A minibinder against a Caulobacter tail assembly chaperone

An aspartate sits among hydrophobic side chains on a helix of the target, a tail assembly chaperone from Caulobacter, with a loop and a basic patch nearby. The binder has 80 residues and meets this site with its third and fourth helices. All structures and outcomes here are computed, and none is measured.

Target sequence: MTKNMLDRDPSFYDEVAASDKPYQLAILNADGTEDGLVLDILGSQSEVVQMEVNRLVNDRRKRKAQAAAVAKGEPLDFTPVEDDISFGHRLTAVRVVGWNLKAPFSAEAAYRLVSRSARISEQVTAASNDLGNFTSASSES

Starting binder: SRPVRLSELSPENQEKLARVAARSMSPEDRRRIQDSFDNGSPNTLRLLADIYETLLYAGVLTPAEIIDLKAVLREIARLQ

Here is the predicted structure of the unmutated complex.
């Protein structure tokens, strides 16, 4: 069976580079209408996102190892719930790199936004994990 | 330490686990945890903890789900 040859450069499939280009996420209200807030989102495969996620993950591993060494016999209860909640919000917040609010953007301001709105947080995570938001194949026109 | 059956968890924690599993776990992970409980596996706590960490790293858990899953993990650890 003769293989069909595709006239594309391998870089067409560079999804890391595609994910580094911010996607403009229009935040939705519960009824599906647009709120007006627009967030600039990096994709999950972004080198920037992966580097920040790795930093957060390594930090968490260090805290868990320190807690386990002190606690003896309680291997899974040593991370406070509030630390895990904060960790989850920070994982989401590193995907946000800008917004259309008049207030100045900063990484800490993005963390506060995500930490205080589950509705926004869930939409950020979903959009960042949807590679279709970052690939040029569907957005060419 | 000993195997812990699902029925040994408080009714509240059984519901918490069922609710989070239905929303956040893959069908495969739901089956794995159910089988682990059903078979009386000594590794159920570790399996659920690994699933929890995976979900946490994926950013799919709400704060309420984090609280609920940690409560379930704590009860399994206490019972075994």
């Amino acid at each position: 069976m003769t293989k069909n040859m595709l006239d594309r450069d391998p870089s067409f499939y560079d999804e890391v580079a595609a994910s580094d280009k911010p996607y403009q996420l229009a935040i939705l209200n519960a009824d599906g209408t647009e709120d007006g807030l627009v967030l600039d989102i990096l994709g999950s495969q972004s080198e920037v996102v992966q580097m920040e996620v790795n930093r957060l993950v390594n930090d968490r591993r260090k805290r868990k190892a320190q807690a386990a060494a002190v606690a003896k016999g309680e291997p899974l209860d040593f991370t406070p719930v509030e630390d895990d909640i904060s960790f989850g919000h920070r994982l989401t917040a590193v995907r946000v790199v800008g917004w259309n609010l008049k207030a100045p953007f900063s990484a800490e301001a993005a963390y506060r936004l995500v930490s205080r709105s589950a509705r926004i947080s869930e939409q950020v995570t979903a959009a960042s994990n949807d590679l279709g938001n970052f690939t040029s194949a569907s957005s060419e026109s | 330490s000993r195997p812990v059956r699902l029925s040994e968890l408080s009714p509240e924690n059984q519901e918490k686990l069922a609710r989070v599993a239905a929303r956040s776990m893959s069908p495969e992970d739901r089956r794995r945890i159910q089988d682990s409980f059903d078979n009386g596996s000594p590794n159920t706590l570790r399996l659920l903890a690994d699933i929890y960490e995976t979900l946490l790293y994926a950013g799919v858990l709400t704060p309420a789900e984090i609280i609920d899953l940690k409560a379930v993990l704590r009860e399994i650890a206490r019972l075994q």

At the start, binder residues Tyr52, Leu56, Ile66 and Lys70 surround that aspartate, target Asp84. Binder Glu53 pairs with target Arg60 and Lys64, while binder Leu45 and Ala49 rest against target Leu76. Each step makes substitutions in the working design, meaning the best binder so far.

1. Phenylalanine in place of Ile66, with asparagine in place of Lys70, is predicted to bind far worse than the starting design. Phenylalanine still meets target Asp84 and Ile85. Asparagine keeps contact with target Val81 but loses lysine's salt bridge to Asp84 and hydrogen bond to the Thr79 backbone, probably because it is short and uncharged.

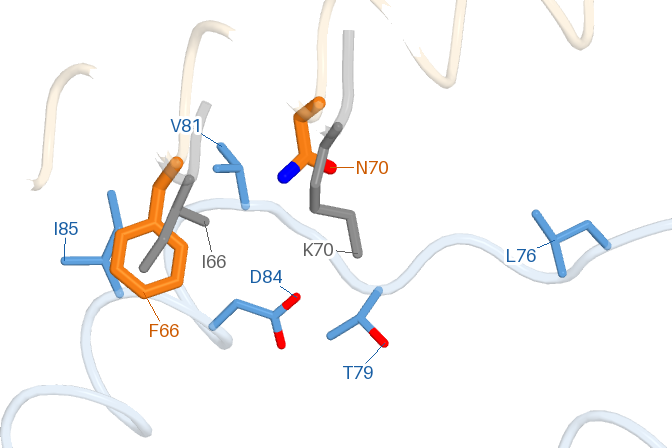
Asparagine for Lys70 and phenylalanine for Ile66, with old side chains gray, new ones orange and target residues, including Thr79, Asp84 and Ile85, blue. The close-ups each come from a single predicted structure, whose polar contacts are dashed; a bond that most other predictions lack is treated as absent in the text.

2. I read methionine in place of Ala49, with alanine in place of Lys70, as a predicted loss for binding. Methionine keeps target Leu76 and adds Phe78, but alanine only grazes Val81. The extra packing apparently cannot repay the loss of lysine's polar bonds.

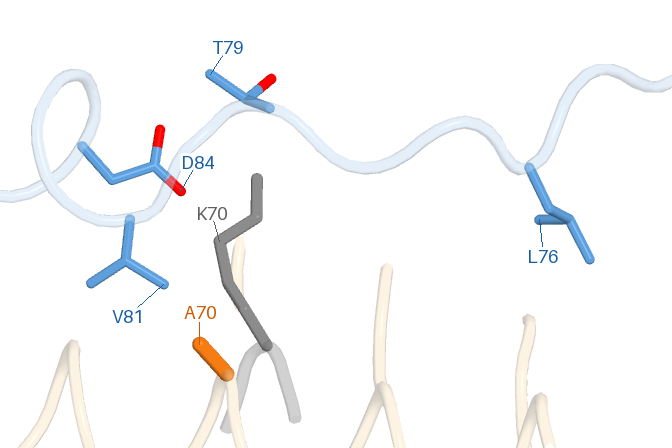
Alanine for Lys70, beside target Thr79, Val81 and Asp84.

3. Glutamate in place of Leu45 and arginine in place of Leu56 give a large loss in computed affinity. The leucines lay against target Leu76 and against Asp84 and Phe87, respectively. The variant has no reliable placement, so the idea that charge suits these packing positions poorly is an inference.

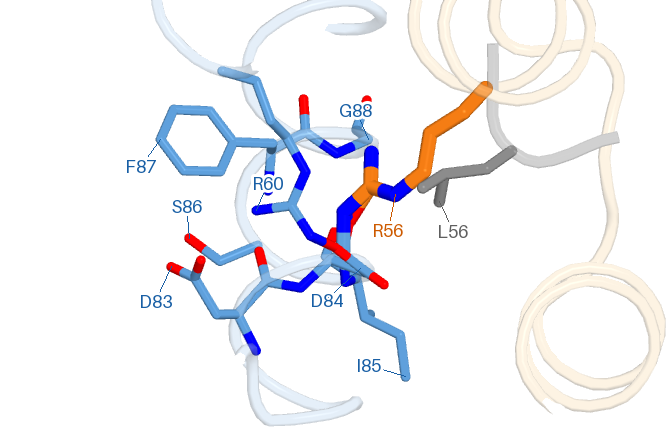
Arginine for Leu56, near target Arg60, Asp84 and Phe87.

4. Swap in methionine for Ala49 and glutamine for Glu53, and the modelled binder ends up much weaker. Position 49 still touches target Leu76, but neutral glutamine gives up the salt bridges to target Arg60 and Lys64 and merely brushes the lysine. The missing charge is a likely cost.

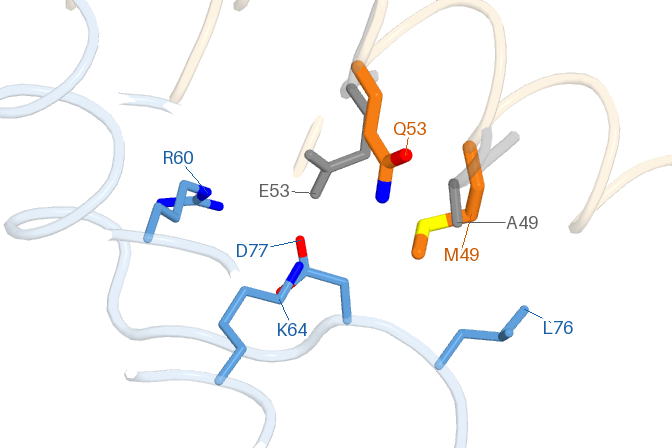
Glutamine for Glu53 and methionine for Ala49, with target Arg60, Lys64 and Leu76.

5. Glutamate in place of Asn43, with tyrosine in place of Arg74, is predicted to bind worse than the working design. Loop position 43 has no lasting target contact either way. Tyrosine trades a salt bridge to target Asp77 for contact with Phe78 and Val81 and a hydrogen bond to the Thr79 backbone, possibly a poor exchange.

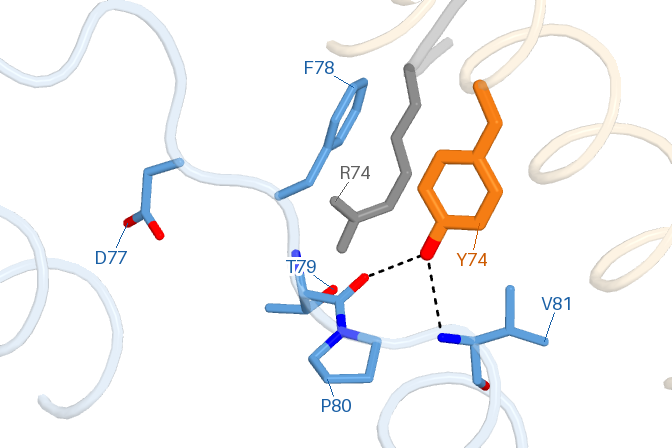
Tyrosine for Arg74, beside target Asp77, Phe78, Thr79 and Val81.

6. Glutamine in place of Glu53, with methionine in place of Arg74, amounts to a large predicted loss. Glutamine only skims target Arg61 and Lys64, and methionine finds no steady partner. Salt bridges to target Arg60, Lys64 and Asp77 vanish together, which plausibly explains the result.

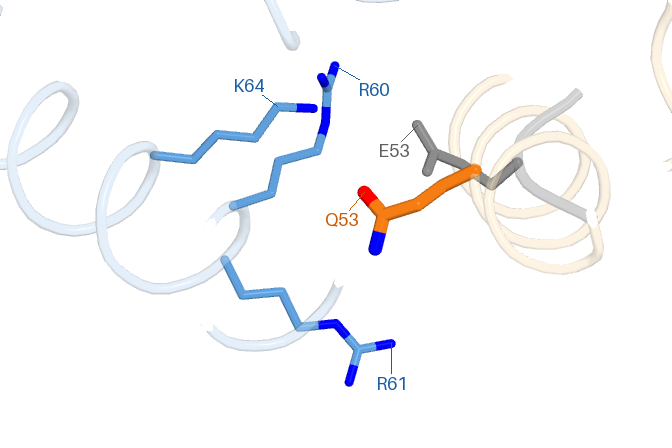
Glutamine for Glu53, facing target Arg60, Arg61 and Lys64.

7. Tryptophan in place of Ile66 and asparagine in place of Arg74 bring a steep fall in computed affinity. Isoleucine fitted against target Asp84 and Ile85, and arginine paired with Asp77. The new arrangement is uncertain, though the indole ring may be too large for isoleucine's space.

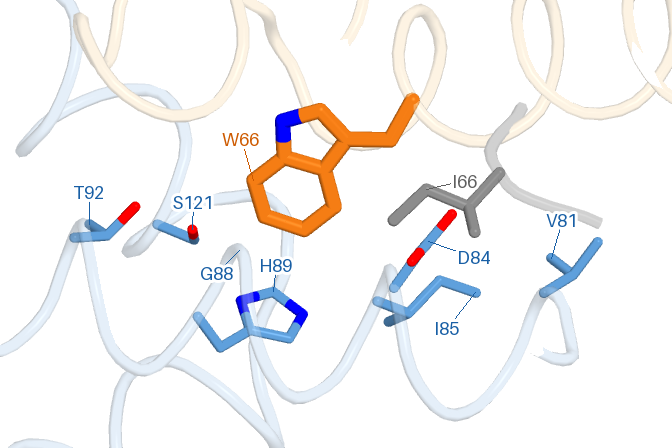
Tryptophan for Ile66, near target Asp84, Ile85 and Gly88.

8. Put valine in place of Leu56 and serine in place of Ala58, and predicted binding becomes much weaker. Position 58 has no steady target contact before or after. Valine keeps target Phe87 but loses Asp84, suggesting that leucine's reach matters; both new residues are also poorer helix formers.

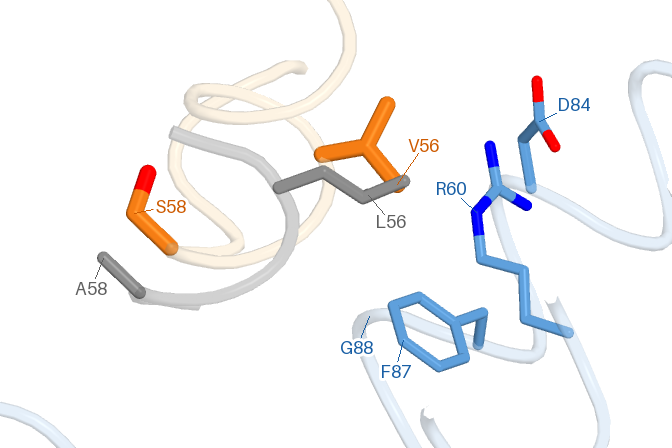
Valine for Leu56 and serine for Ala58, with target Asp84 and Phe87.

9. Valine in place of Ala49, with tyrosine in place of Lys70, is predicted to bind better than the working design. Valine stays on target Leu76. Tyrosine preserves the hydrogen bond to the target's Thr79 backbone, bonds to the Thr79 and Asp84 side chains, and lies against Val81 and Asp84. A ring tipped with a hydroxyl seems to suit this mixed surface, although valine may share the credit. Binder Glu53 loses its bridge to target Lys64. Both substitutions are carried forward.

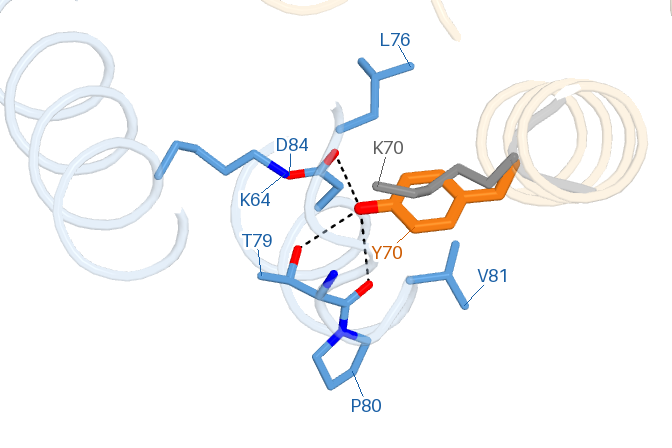
Tyrosine for Lys70, beside target Thr79, Val81 and Asp84.

10. I read glutamate in place of Tyr52, with tryptophan in place of Ile67, as a large predicted loss against the new working design. Tyr52 hydrogen-bonded to target Asp84, and Ile67 touched Ile85. No dependable complex emerges; repulsion from Asp84 and crowding by tryptophan are both possible.

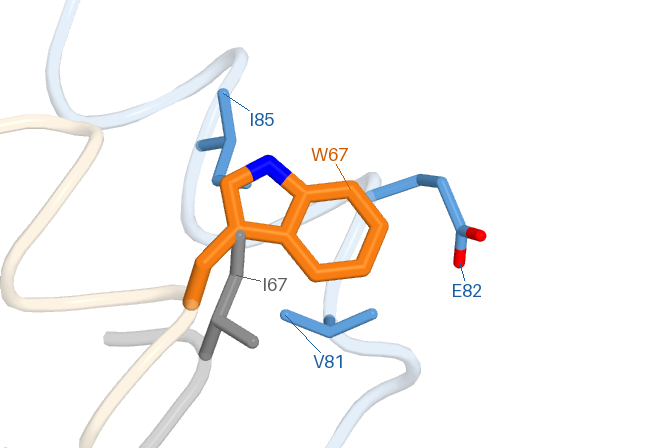
Tryptophan for Ile67, near target Val81, Glu82 and Ile85.

11. Phenylalanine in place of Leu45 and arginine in place of Tyr57 give a large loss in modelled affinity. Phenylalanine reaches target Glu74, whereas leucine by now had no steady partner. Arginine keeps target Val57 and hydrogen-bonds to Asn54, but drops tyrosine's contacts with Arg60 and Phe87. It also sits close to target Arg61, where like charges probably repel.

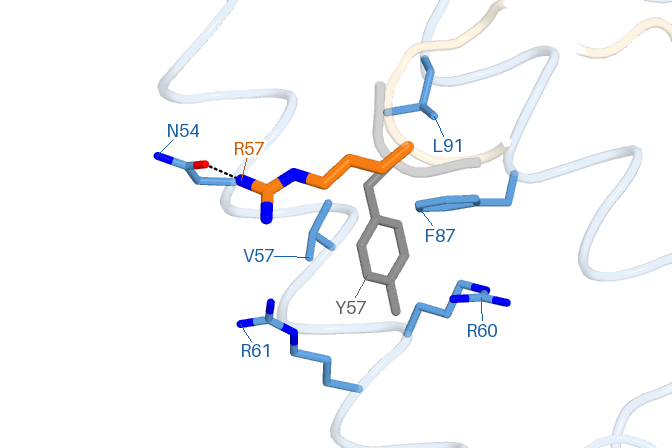
Arginine for Tyr57, among target Asn54, Val57, Arg60 and Arg61.

12. Swap in tyrosine for Ile66 and serine for Ala77, and the binder is expected to be much weaker. The variant cannot be placed with confidence, so the fate of isoleucine's contacts with target Asp84 and Ile85 is unknown. A ring at position 66 may again fit poorly.

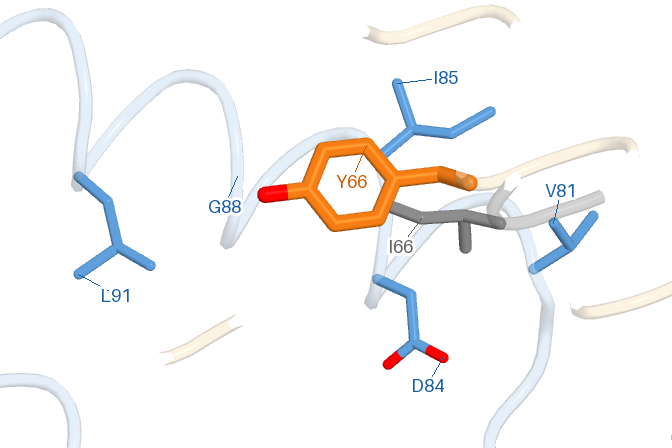
Tyrosine for Ile66, near target Asp84, Ile85 and Gly88.

13. Phenylalanine in place of Tyr70, with methionine in place of Arg74, is predicted to bind far worse than the working design. Arg74 had no steady target contact left, so suspicion falls on removing the hydroxyl that bonded to target Thr79 and Asp84. With paired substitutions and an unsettled complex, this remains an inference.

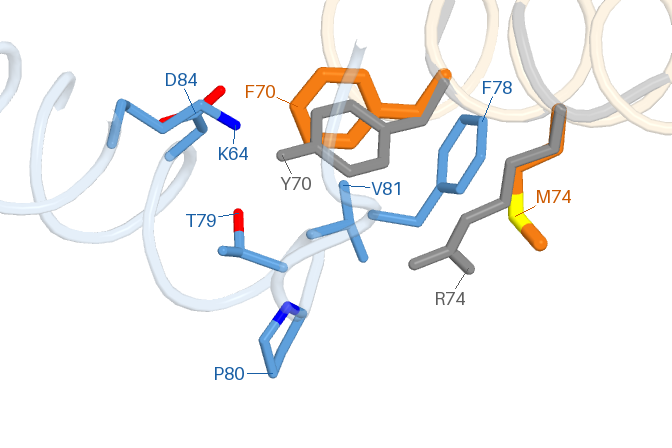
Phenylalanine for Tyr70 and methionine for Arg74, laid onto the earlier design's pose near target Thr79, Val81 and Asp84.

14. Alanine in place of Glu53, with leucine in place of Ile67, amounts to a heavy predicted loss. Alanine cannot keep the salt bridge to target Arg60, and leucine reshapes the side chain that met target Ile85. The lost charge seems the likelier cause, but no trustworthy geometry confirms it.

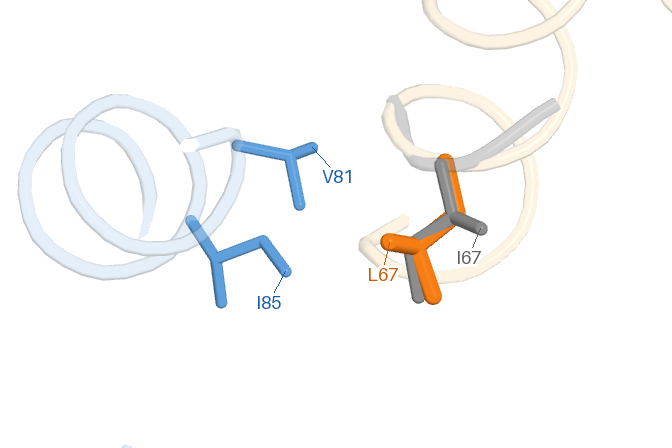
Leucine for Ile67, overlaid on the earlier design's pose beside target Val81 and Ile85.

15. Tyrosine in place of Ile66 and leucine in place of Tyr70 bring a large drop in computed affinity. The binder's position is unresolved. Leucine has no hydroxyl to offer target Thr79 and Asp84, and the added ring may disturb the packing against Asp84 and Ile85.

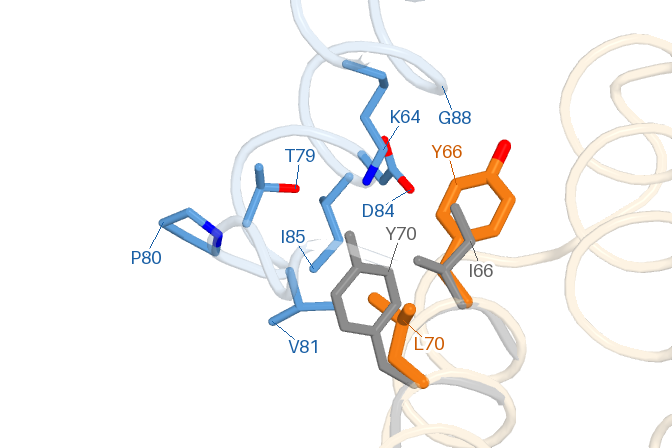
Leucine for Tyr70 and tyrosine for Ile66, superimposed on the earlier design's pose with target Thr79, Asp84 and Ile85.

16. Put valine in place of Leu45 and aspartate in place of Glu53, and modelled binding ends up far weaker. Neither residue at 45 holds the target steadily. Aspartate keeps the bridge to target Arg60 and adds Lys64, so the contacts do not explain this result.

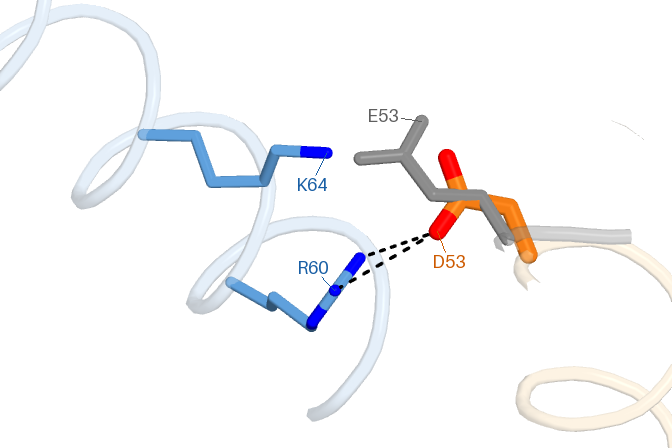
Aspartate for Glu53, facing target Arg60 and Lys64.

17. Tyrosine in place of Glu53, with tryptophan in place of Tyr57, is predicted to bind far worse than the working design. Both old residues engaged target Arg60, through a salt bridge and a hydrogen bond respectively. The variant finds no convincing placement, perhaps because it offers the basic patch bulk without a countercharge.

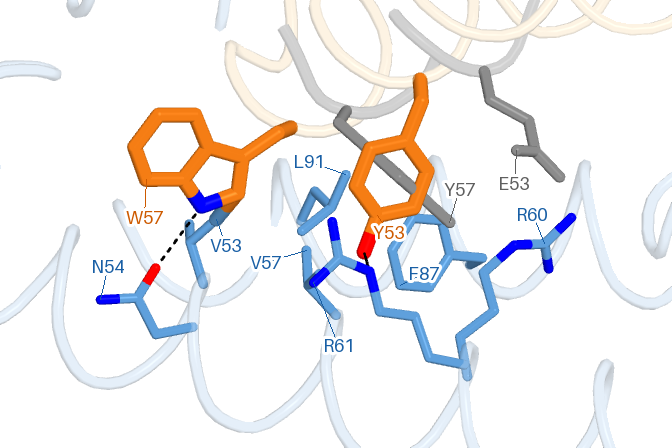
Tryptophan for Tyr57 and tyrosine for Glu53, near target Val57, Arg60, Arg61 and Phe87.

18. I read glutamate in place of Tyr57, with isoleucine in place of Leu73, as a predicted gain for binding. Glutamate gives up target Phe87 but keeps Val57 and forms salt bridges with Arg60 and Arg61. Isoleucine meets target Leu76, where leucine had no lasting contact. Binder Glu53 also regains target Lys64, and binder Tyr70 adds target Pro80. Charge pairing and packing may both contribute, and both substitutions are carried forward.

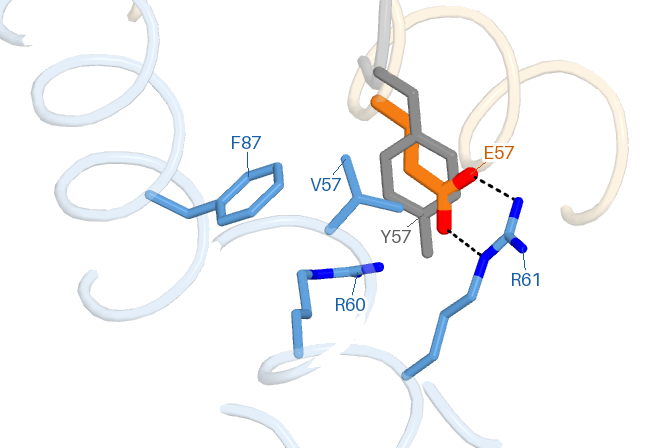
Glutamate for Tyr57, among target Val57, Arg60, Arg61 and Phe87.

19. Alanine in place of Ser24 and isoleucine in place of Thr62 give a loss in computed affinity. Position 24, in the first helix, has no steady target contact in either form. In the binder's loop, isoleucine settles against target Glu122, which threonine only grazed. The contacts offer no clear reason for the loss.

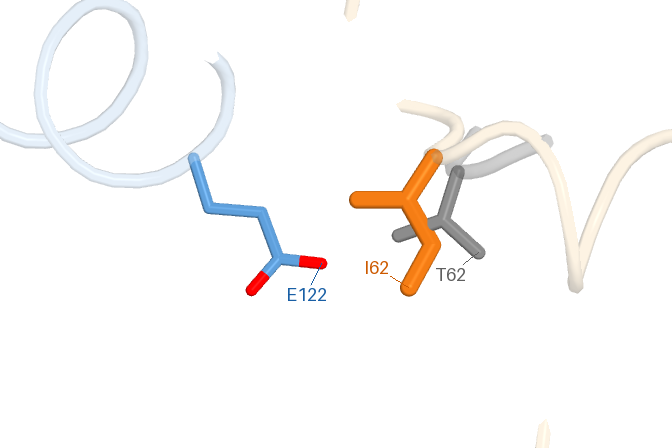
Isoleucine for Thr62, beside target Glu122.

The best design overall comes from step 18 and carries Val49, Glu57, Tyr70 and Ile73. It is predicted to bind far better than the start, and its interface is modelled with confidence.

Final binder: SRPVRLSELSPENQEKLARVAARSMSPEDRRRIQDSFDNGSPNTLRLLVDIYETLLEAGVLTPAEIIDLYAVIREIARLQ

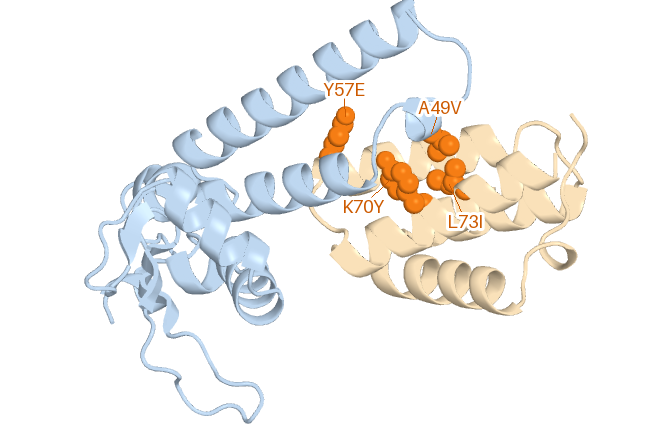
The final complex, with the target pale blue, the binder pale orange and side chains that differ from the start as orange spheres.

The predictions favor a binder that presents glutamates at positions 53 and 57 to target Arg60, Arg61 and Lys64. Around target Asp84, they favor hydrogen-bonding tyrosines at 52 and 70, the latter also reaching the target's Thr79 backbone. Moderately sized aliphatic side chains complete the interface: binder Leu56 against target Asp84 and Phe87, Ile66 and Ile67 against target Ile85, and Ile73 against target Leu76, with Pro63 beside target His89.

Every substitution comes paired with another, so single-position lessons are tentative. The predictions disfavor variants with aromatic rings at binder position 66, a shorter or charged residue at 56, arginine at 57, or a residue at 70 that cannot bond to target Thr79 and Asp84. They also favor leaving Glu53 alone, since every variant that replaces it fares far worse, even the one with aspartate.